Engineer: The target is a bacterial DUF1059 domain-containing protein: MTNKISENSNRVKKITCRAMGGACDHEITGETADEMIQKSQQHGMEAVNNGDQAHMEAMEKMKNMSPEDQGKFGEDFKNKFDSLSDA

The starting nanobody is: QVQLVETGGGLVQPGGSLRLSCAASGFTFSNSPMGWARQVPGKGLEWVSYIGVKGKASYQDSVKGRFTISRDNAKSTVYLQMNSLKPEDTAVYYCATVDLDYNNYSFDYSWGQGTQVTVSS

The predicted pose of the binder on its target:
């Protein structure tokens, strides 16, 4: 576990927006779970600004989750980060 | 102060058409995405159509091909052209503007007072 983080500092993981709870097949990449979460959030904001109703509805659904469920979602993603596909 | 005023609702027979207008003031219209939501009697609010700052449009599946959203930035007005109307389209239609908060990755809505659309024989 520890060697994966230090062994490959340029190792980039990938996942689709849809697999992170979004609405499209856009690929989110990052070297950390936090980076990928932030990129996913920014992608959603850009989509909402550009008229994408599906992303607007997906972000509303996430926003309306309880703080406990939001925290569990983020913890589950962090725990599966190492098993994501390499970019 | 944000103000959104919907007009163009009314009573129409199935298969008919209506054009809704939403006159906006109190904000920079060209910087805000706009949308139409509707509240069917006895049910919650549902999004119908949404248009981005550059004019790209989205629609819920039940209205695709029948409804067209458009915006005129010079007139600060958003429109909803509704064709092939069905009884299930009966609702109060609300215009909305979206205020994005990029610092918090969130957004809020401001709503008009609504206009009634009734599709009935």
């Amino acid at each position: 576990m520890t060697n994966k983080i230090s062994e490959n500092s340029n190792r980039v993981k990938k996942i689709t927006c849809r697999a992170m709870g979004g609405a499209c097949d856009h690929e989110i990449t990052g070297e950390t779970a936090d980076e990928m979460i932030q990129k996913s959030q920014q992608h959603g904001m850009e989509a909402v600004n550009n008229g994408d109703q599906a992303h607007m509805e997906a972000m509303e659904k996430m926003k309306n989750m309880s703080p406990e469920d939001q925290g569990k979602f983020g913890e589950d993603f962090k725990n599966k980060f190492d098993s994501l596909s390499d970019a | 102060q944000v103000q959104l005023v919907e007009t163009g609702g009314g009573l129409v027979q199935p298969g008919g058409s209506l054009r809704l207008s939403c006159a906006a003031s109190g904000f920079t219209f060209s910087n805000s995405p706009m949308g139409w939501a509707r509240q069917v009697p006895g049910k919650g609010l549902e999004w119908v159509s949404y248009i981005g700052v550059k004019g790209k449009a989205s629609y819920q599946d039940s209205v695709k091909g029948r409804f067209t959203i458009s915006r005129d930035n010079a007139k600060s007005t958003v429109y909803l052209q509704m064709n092939s109307l069905k009884p299930e389209d009966t609702a109060v239609y609300y215009c909305a503007t979206v205020d994005l908060d990029y610092n918090n990755y969130s957004f809020d809505y401001s709503w008009g007072q609504g206009t009634q659309v009734t599709v009935s024989s």

Where does it sit?

Analyst: On target helices spanning Q38 to K63, including the loop residues G51 and D52. The nanobody's CDR3 covers the helices, CDR2 meets the loop, and framework W47 hydrogen-bonds to target E60. Numbering is sequential along each chain. Every structure and binding outcome here is computed, not measured.

Engineer: With that design as the reference, what do L100Y and F107G do in CDR3?

Analyst: They are predicted to diminish binding sharply. In the reference, L100 rests on target M45, V48 and N49, and F107 on V48, M56, M59 and E60. The variant has no reliable placement, perhaps because glycine empties a largely hydrophobic contact while tyrosine crowds another.

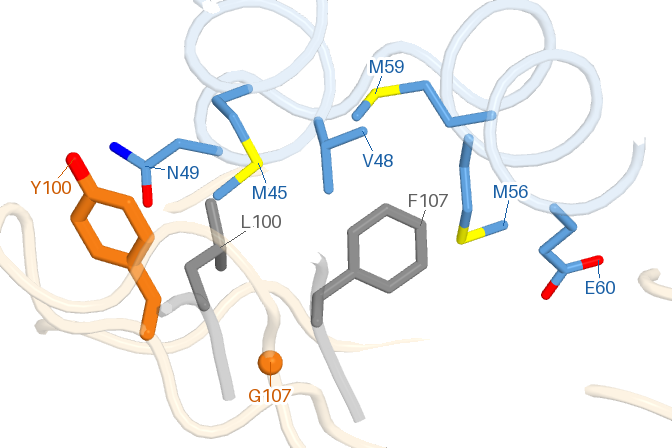
L100Y and F107G overlaid on the reference pose near target M45, V48 and M56, with old side chains gray, new ones orange and target residues blue. In every panel, a dashed line is a polar contact in that particular model; the text counts only contacts that most of the models share.

Engineer: What about L100Y with G52E, V53L and A57L in CDR2?

Analyst: That set is predicted to be strongly deleterious. Binder V53 normally pairs backbones with target N49, while G52 and A57 graze the loop. Added bulk may disrupt this approach, but the variant's position is too uncertain to tell.

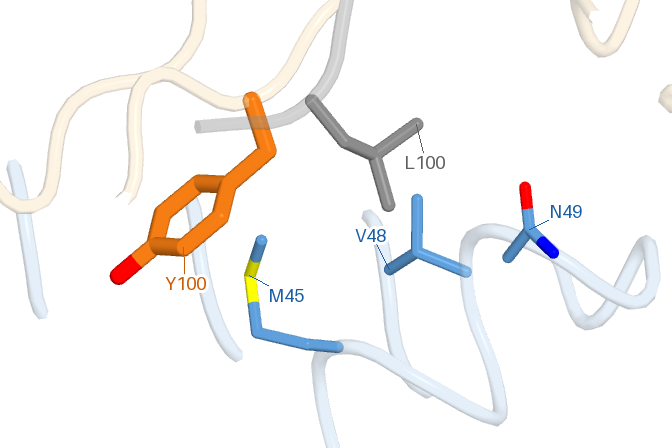
L100Y overlaid on the reference pose, with target M45, V48 and N49.

Engineer: And Y102S with Y105N?

Analyst: Binding is predicted to diminish greatly. Both original rings touch target M45, and Y105 also lies along Q41 and Q42 and hydrogen-bonds to Q38. No dependable complex emerges, plausibly because small polar side chains cover less helix.

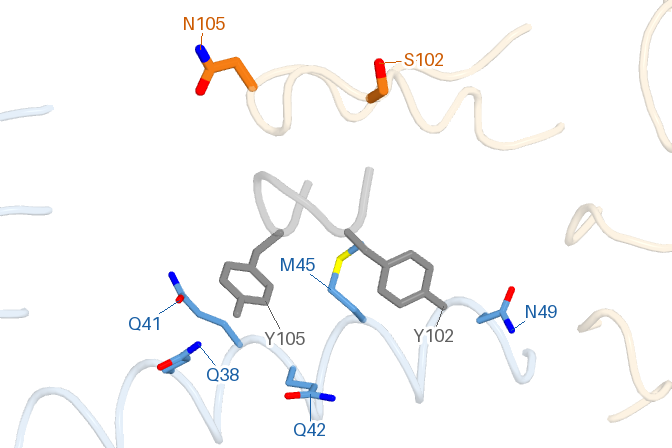
Y105N and Y102S overlaid on the reference pose, with target Q38, Q41, Q42 and M45.

Engineer: How does the variant with P33T, Y50F, D101E and S106E fare?

Analyst: It is predicted to be highly deleterious, with its docking unresolved. Phenylalanine lacks the hydroxyl with which binder Y50 can bond to the target's V48 backbone. However, P33 touches target N49, and D101 and S106 skim M45, so the cause stays open.

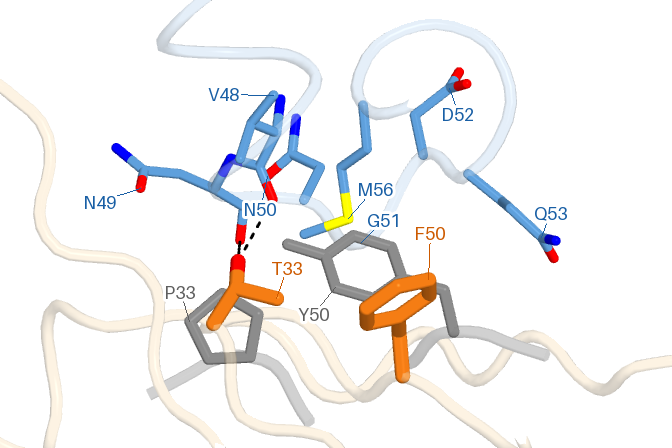
Y50F and P33T, with target V48, N49, G51 and M56.

Engineer: Suppose we make Y50W and Y102E.

Analyst: The pair is predicted to diminish binding severely. Binder Y50 nestles among target V48, G51, D52, Q53 and M56, where tryptophan may not fit, and glutamate puts a charge near M45. Both explanations are inferences, as the new geometry is uncertain.

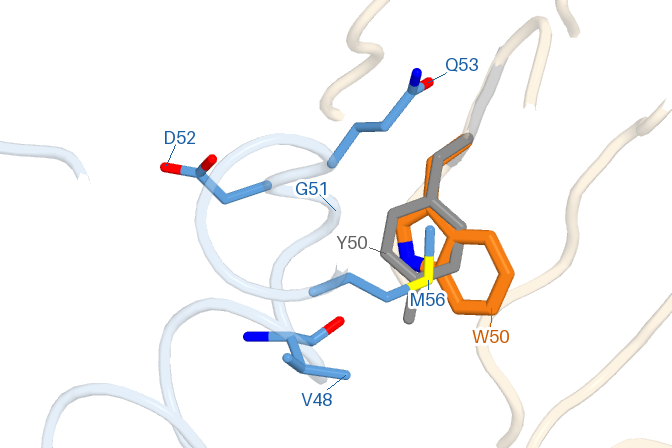
Y50W overlaid on the reference pose, with target V48, G51, D52, Q53 and M56.

Engineer: What happens with Y59W, L100V, D101N and Y102F?

Analyst: A strongly deleterious effect is predicted, with no trustworthy arrangement. Binder Y59 and D101 hardly meet the target, whereas L100 and Y102 both contact its M45. Valine's shorter reach could matter, but it isn't tested alone.

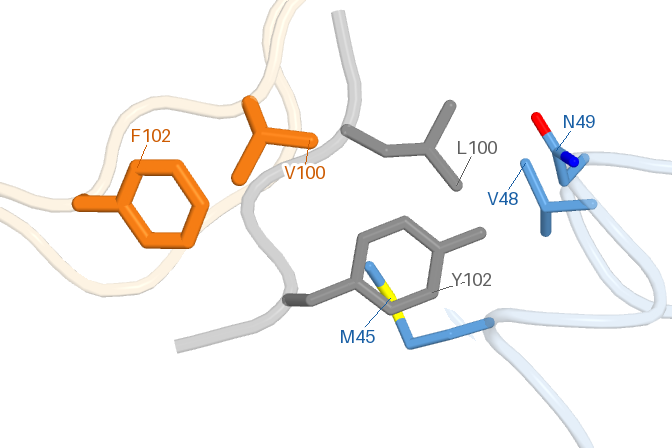
L100V and Y102F overlaid on the reference pose, with target M45, V48 and N49.

Engineer: What about K56R and F107M?

Analyst: They are predicted to be neutral, so the reference stands. Arginine, like lysine, only brushes target N50 and G51. Methionine loses V48 but keeps M56, M59, E60 and the backbone hydrogen bond to K63, suggesting a flexible hydrophobic chain can replace the ring.

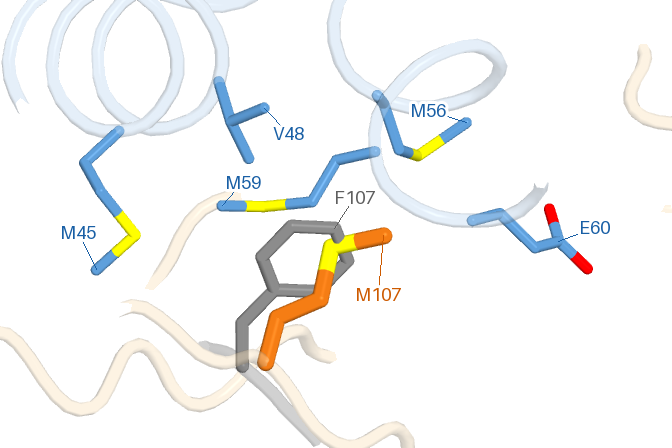
F107M, with target V48, M56, M59 and E60.

Engineer: And F107M with D99K, Y102W and N104T?

Analyst: This variant is predicted to boost binding and becomes the reference. Where Y102 touched only target M45, tryptophan also covers Q42, E46 and N49. M107 behaves as before, and binder positions 99 and 104 make no lasting contact, old or new. The broader ring is a plausible contributor, though nothing isolates it.

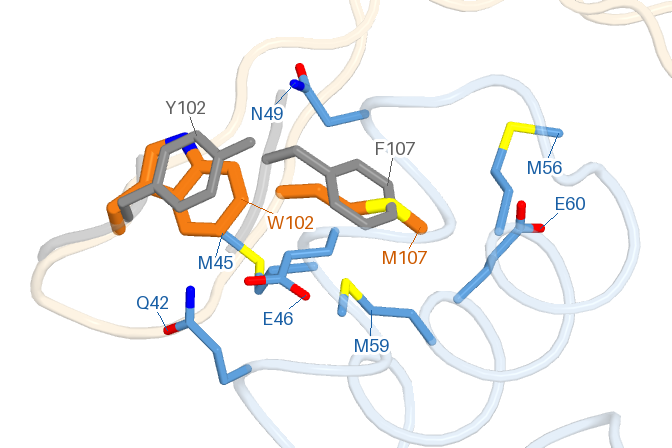
F107M and Y102W, with target Q42, M45, E46, N49 and M59.

Engineer: From there, what do V53L, L100T, Y105G and D108H do?

Analyst: They are predicted to diminish binding drastically, leaving the placement in doubt. Glycine removes the ring along target Q38 to M45, threonine makes a hydrophobic contact more polar, and leucine enlarges the residue against N49. Histidine also forfeits the charge behind D108's salt bridge to target K63.

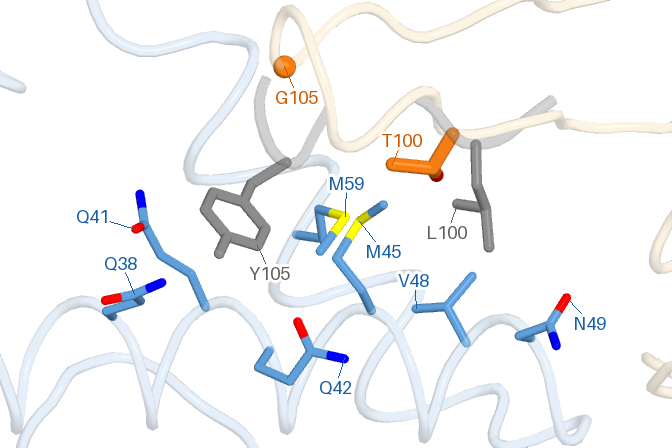
Y105G and L100T overlaid on the reference pose, with target Q38, Q42, M45 and V48.

Engineer: How about G52S, A57E, S58T and L100W?

Analyst: The prediction is strongly deleterious. Binder S58 hydrogen-bonds to the target backbone at G51 and Q53. Branching there, larger residues at 52 and 57, or tryptophan against target V48 might obstruct the fit, but no credible complex shows which.

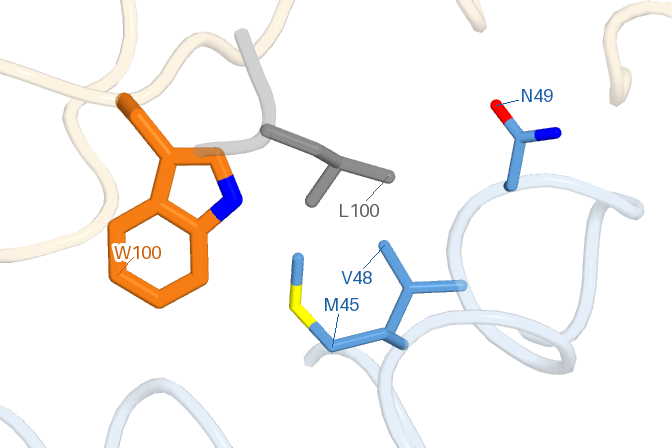
L100W overlaid on the reference pose, with target M45, V48 and N49.

Engineer: Take K56R, W102Y, M107F and Y109I.

Analyst: Together they are predicted to diminish binding greatly. Two restore starting residues, giving up tryptophan's broad surface, while Y109I removes a ring that touches target M56 and hydrogen-bonds to E60. The variant's own contacts can't be established.

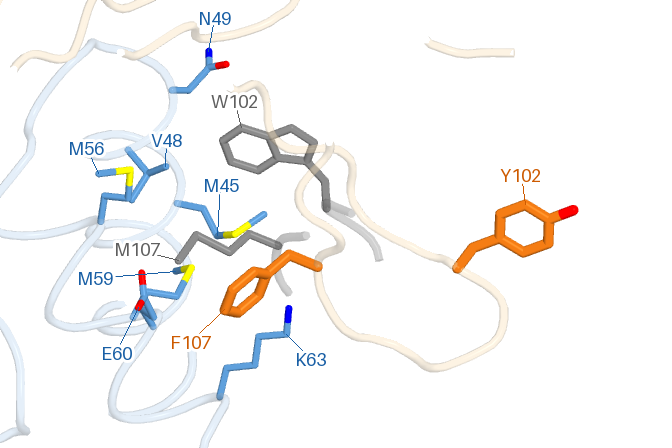
M107F and W102Y overlaid on the reference pose, with target M45, N49, M56 and M59.

Engineer: What of G52I, S58K, Y105L and D108W?

Analyst: These are predicted to be severely deleterious, and the orientation is unclear. The side chains that bond to target Q38, K63 and the G51 backbone are all replaced, and isoleucine adds bulk beside the loop. Any could contribute.

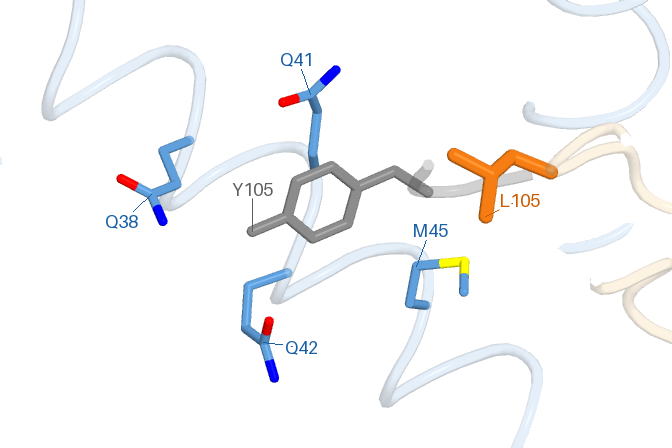
Y105L overlaid on the reference pose, with target Q38, Q41, Q42 and M45.

Engineer: And N31D in CDR1 with Y109I?

Analyst: That pair is predicted to be beneficial and is carried into the reference. D31, like the asparagine, only grazes target N49. I109 still touches E60 but loses the hydrogen bond and the M56 contact, and binder M107 leaves M56 too. These contacts don't explain the gain.

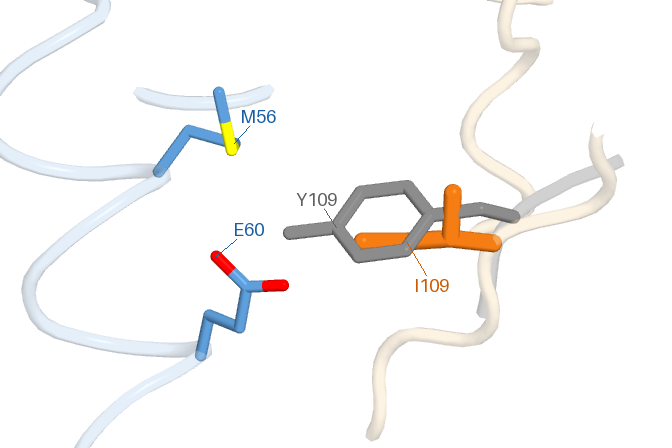
Y109I, with target M56 and E60.

Engineer: What follows from P33A, W102Y, Y105W and M107F?

Analyst: Binding is predicted to diminish markedly. Y102 retreats to target M45 alone, W105 loses Q38, and A33 only skims N49. Binder F107 and V98 gain contact with target M56, which apparently doesn't compensate.

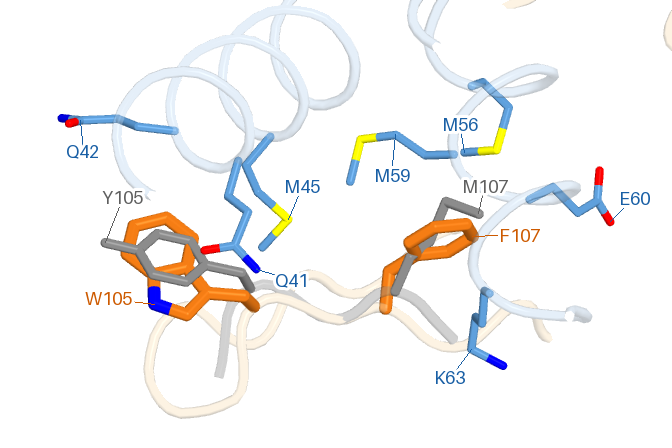
Y105W and M107F, with target Q41, Q42, M45, M56 and M59.

Engineer: How do A57I and M107L compare?

Analyst: They are predicted to be deleterious. I57 remains marginal to target G51. L107 keeps M59 and makes a backbone hydrogen bond to K63, but loses E60. Branched leucine may fit less well than methionine, though A57I could also be responsible.

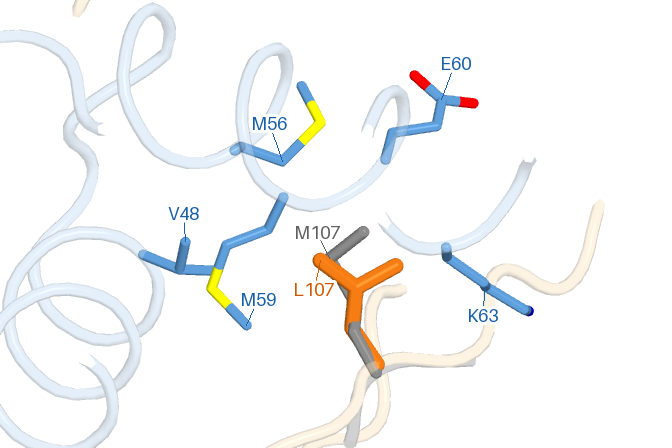
M107L, with target M56, M59, E60 and K63.

Engineer: And G52L with S106D?

Analyst: They are predicted to diminish binding steeply, without a convincing docked structure. Binder G52 sits beside target N49 to G51, perhaps with no room for leucine, and aspartate brings charge near M45.

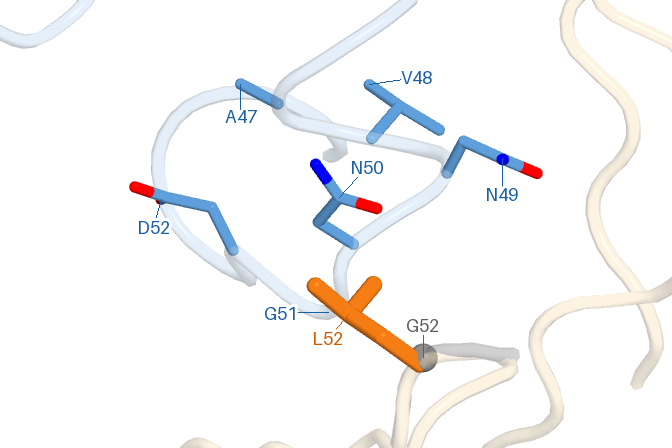
G52L overlaid on the reference pose, with target N49, N50 and G51.

Engineer: Which design is best overall?

Analyst: The one carrying N31D, D99K, Y102W, N104T, F107M and Y109I: QVQLVETGGGLVQPGGSLRLSCAASGFTFSDSPMGWARQVPGKGLEWVSYIGVKGKASYQDSVKGRFTISRDNAKSTVYLQMNSLKPEDTAVYYCATVKLDWNTYSMDISWGQGTQVTVSS

It is predicted to bind far better than the start, with moderate confidence in its interface.

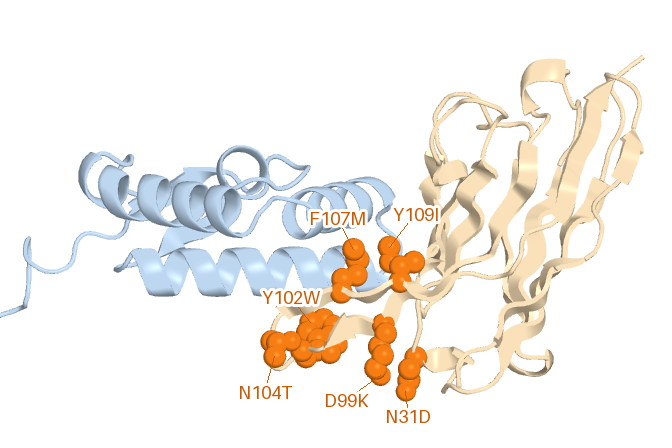
The final complex, with the target pale blue, the binder pale orange and side chains changed from the start as orange spheres.

Engineer: So what does this target want?

Analyst: The predictions favor broad hydrophobic cover around target M45, from binder L100, W102 and Y105, the last also bonding to Q38. They favor methionine at 107 against target M59 and E60, an acidic 108 facing K63, and W47 bonding to E60, while isoleucine suffices at 109. Around the target's loop, they favor Y50, V53 and S58 bonding to its backbone, with small residues at 52 and 57.

They disfavor replacing binder L100, Y105, Y50 or G52, or shrinking 102. Every variant combines mutations, so these preferences for individual positions remain inferences.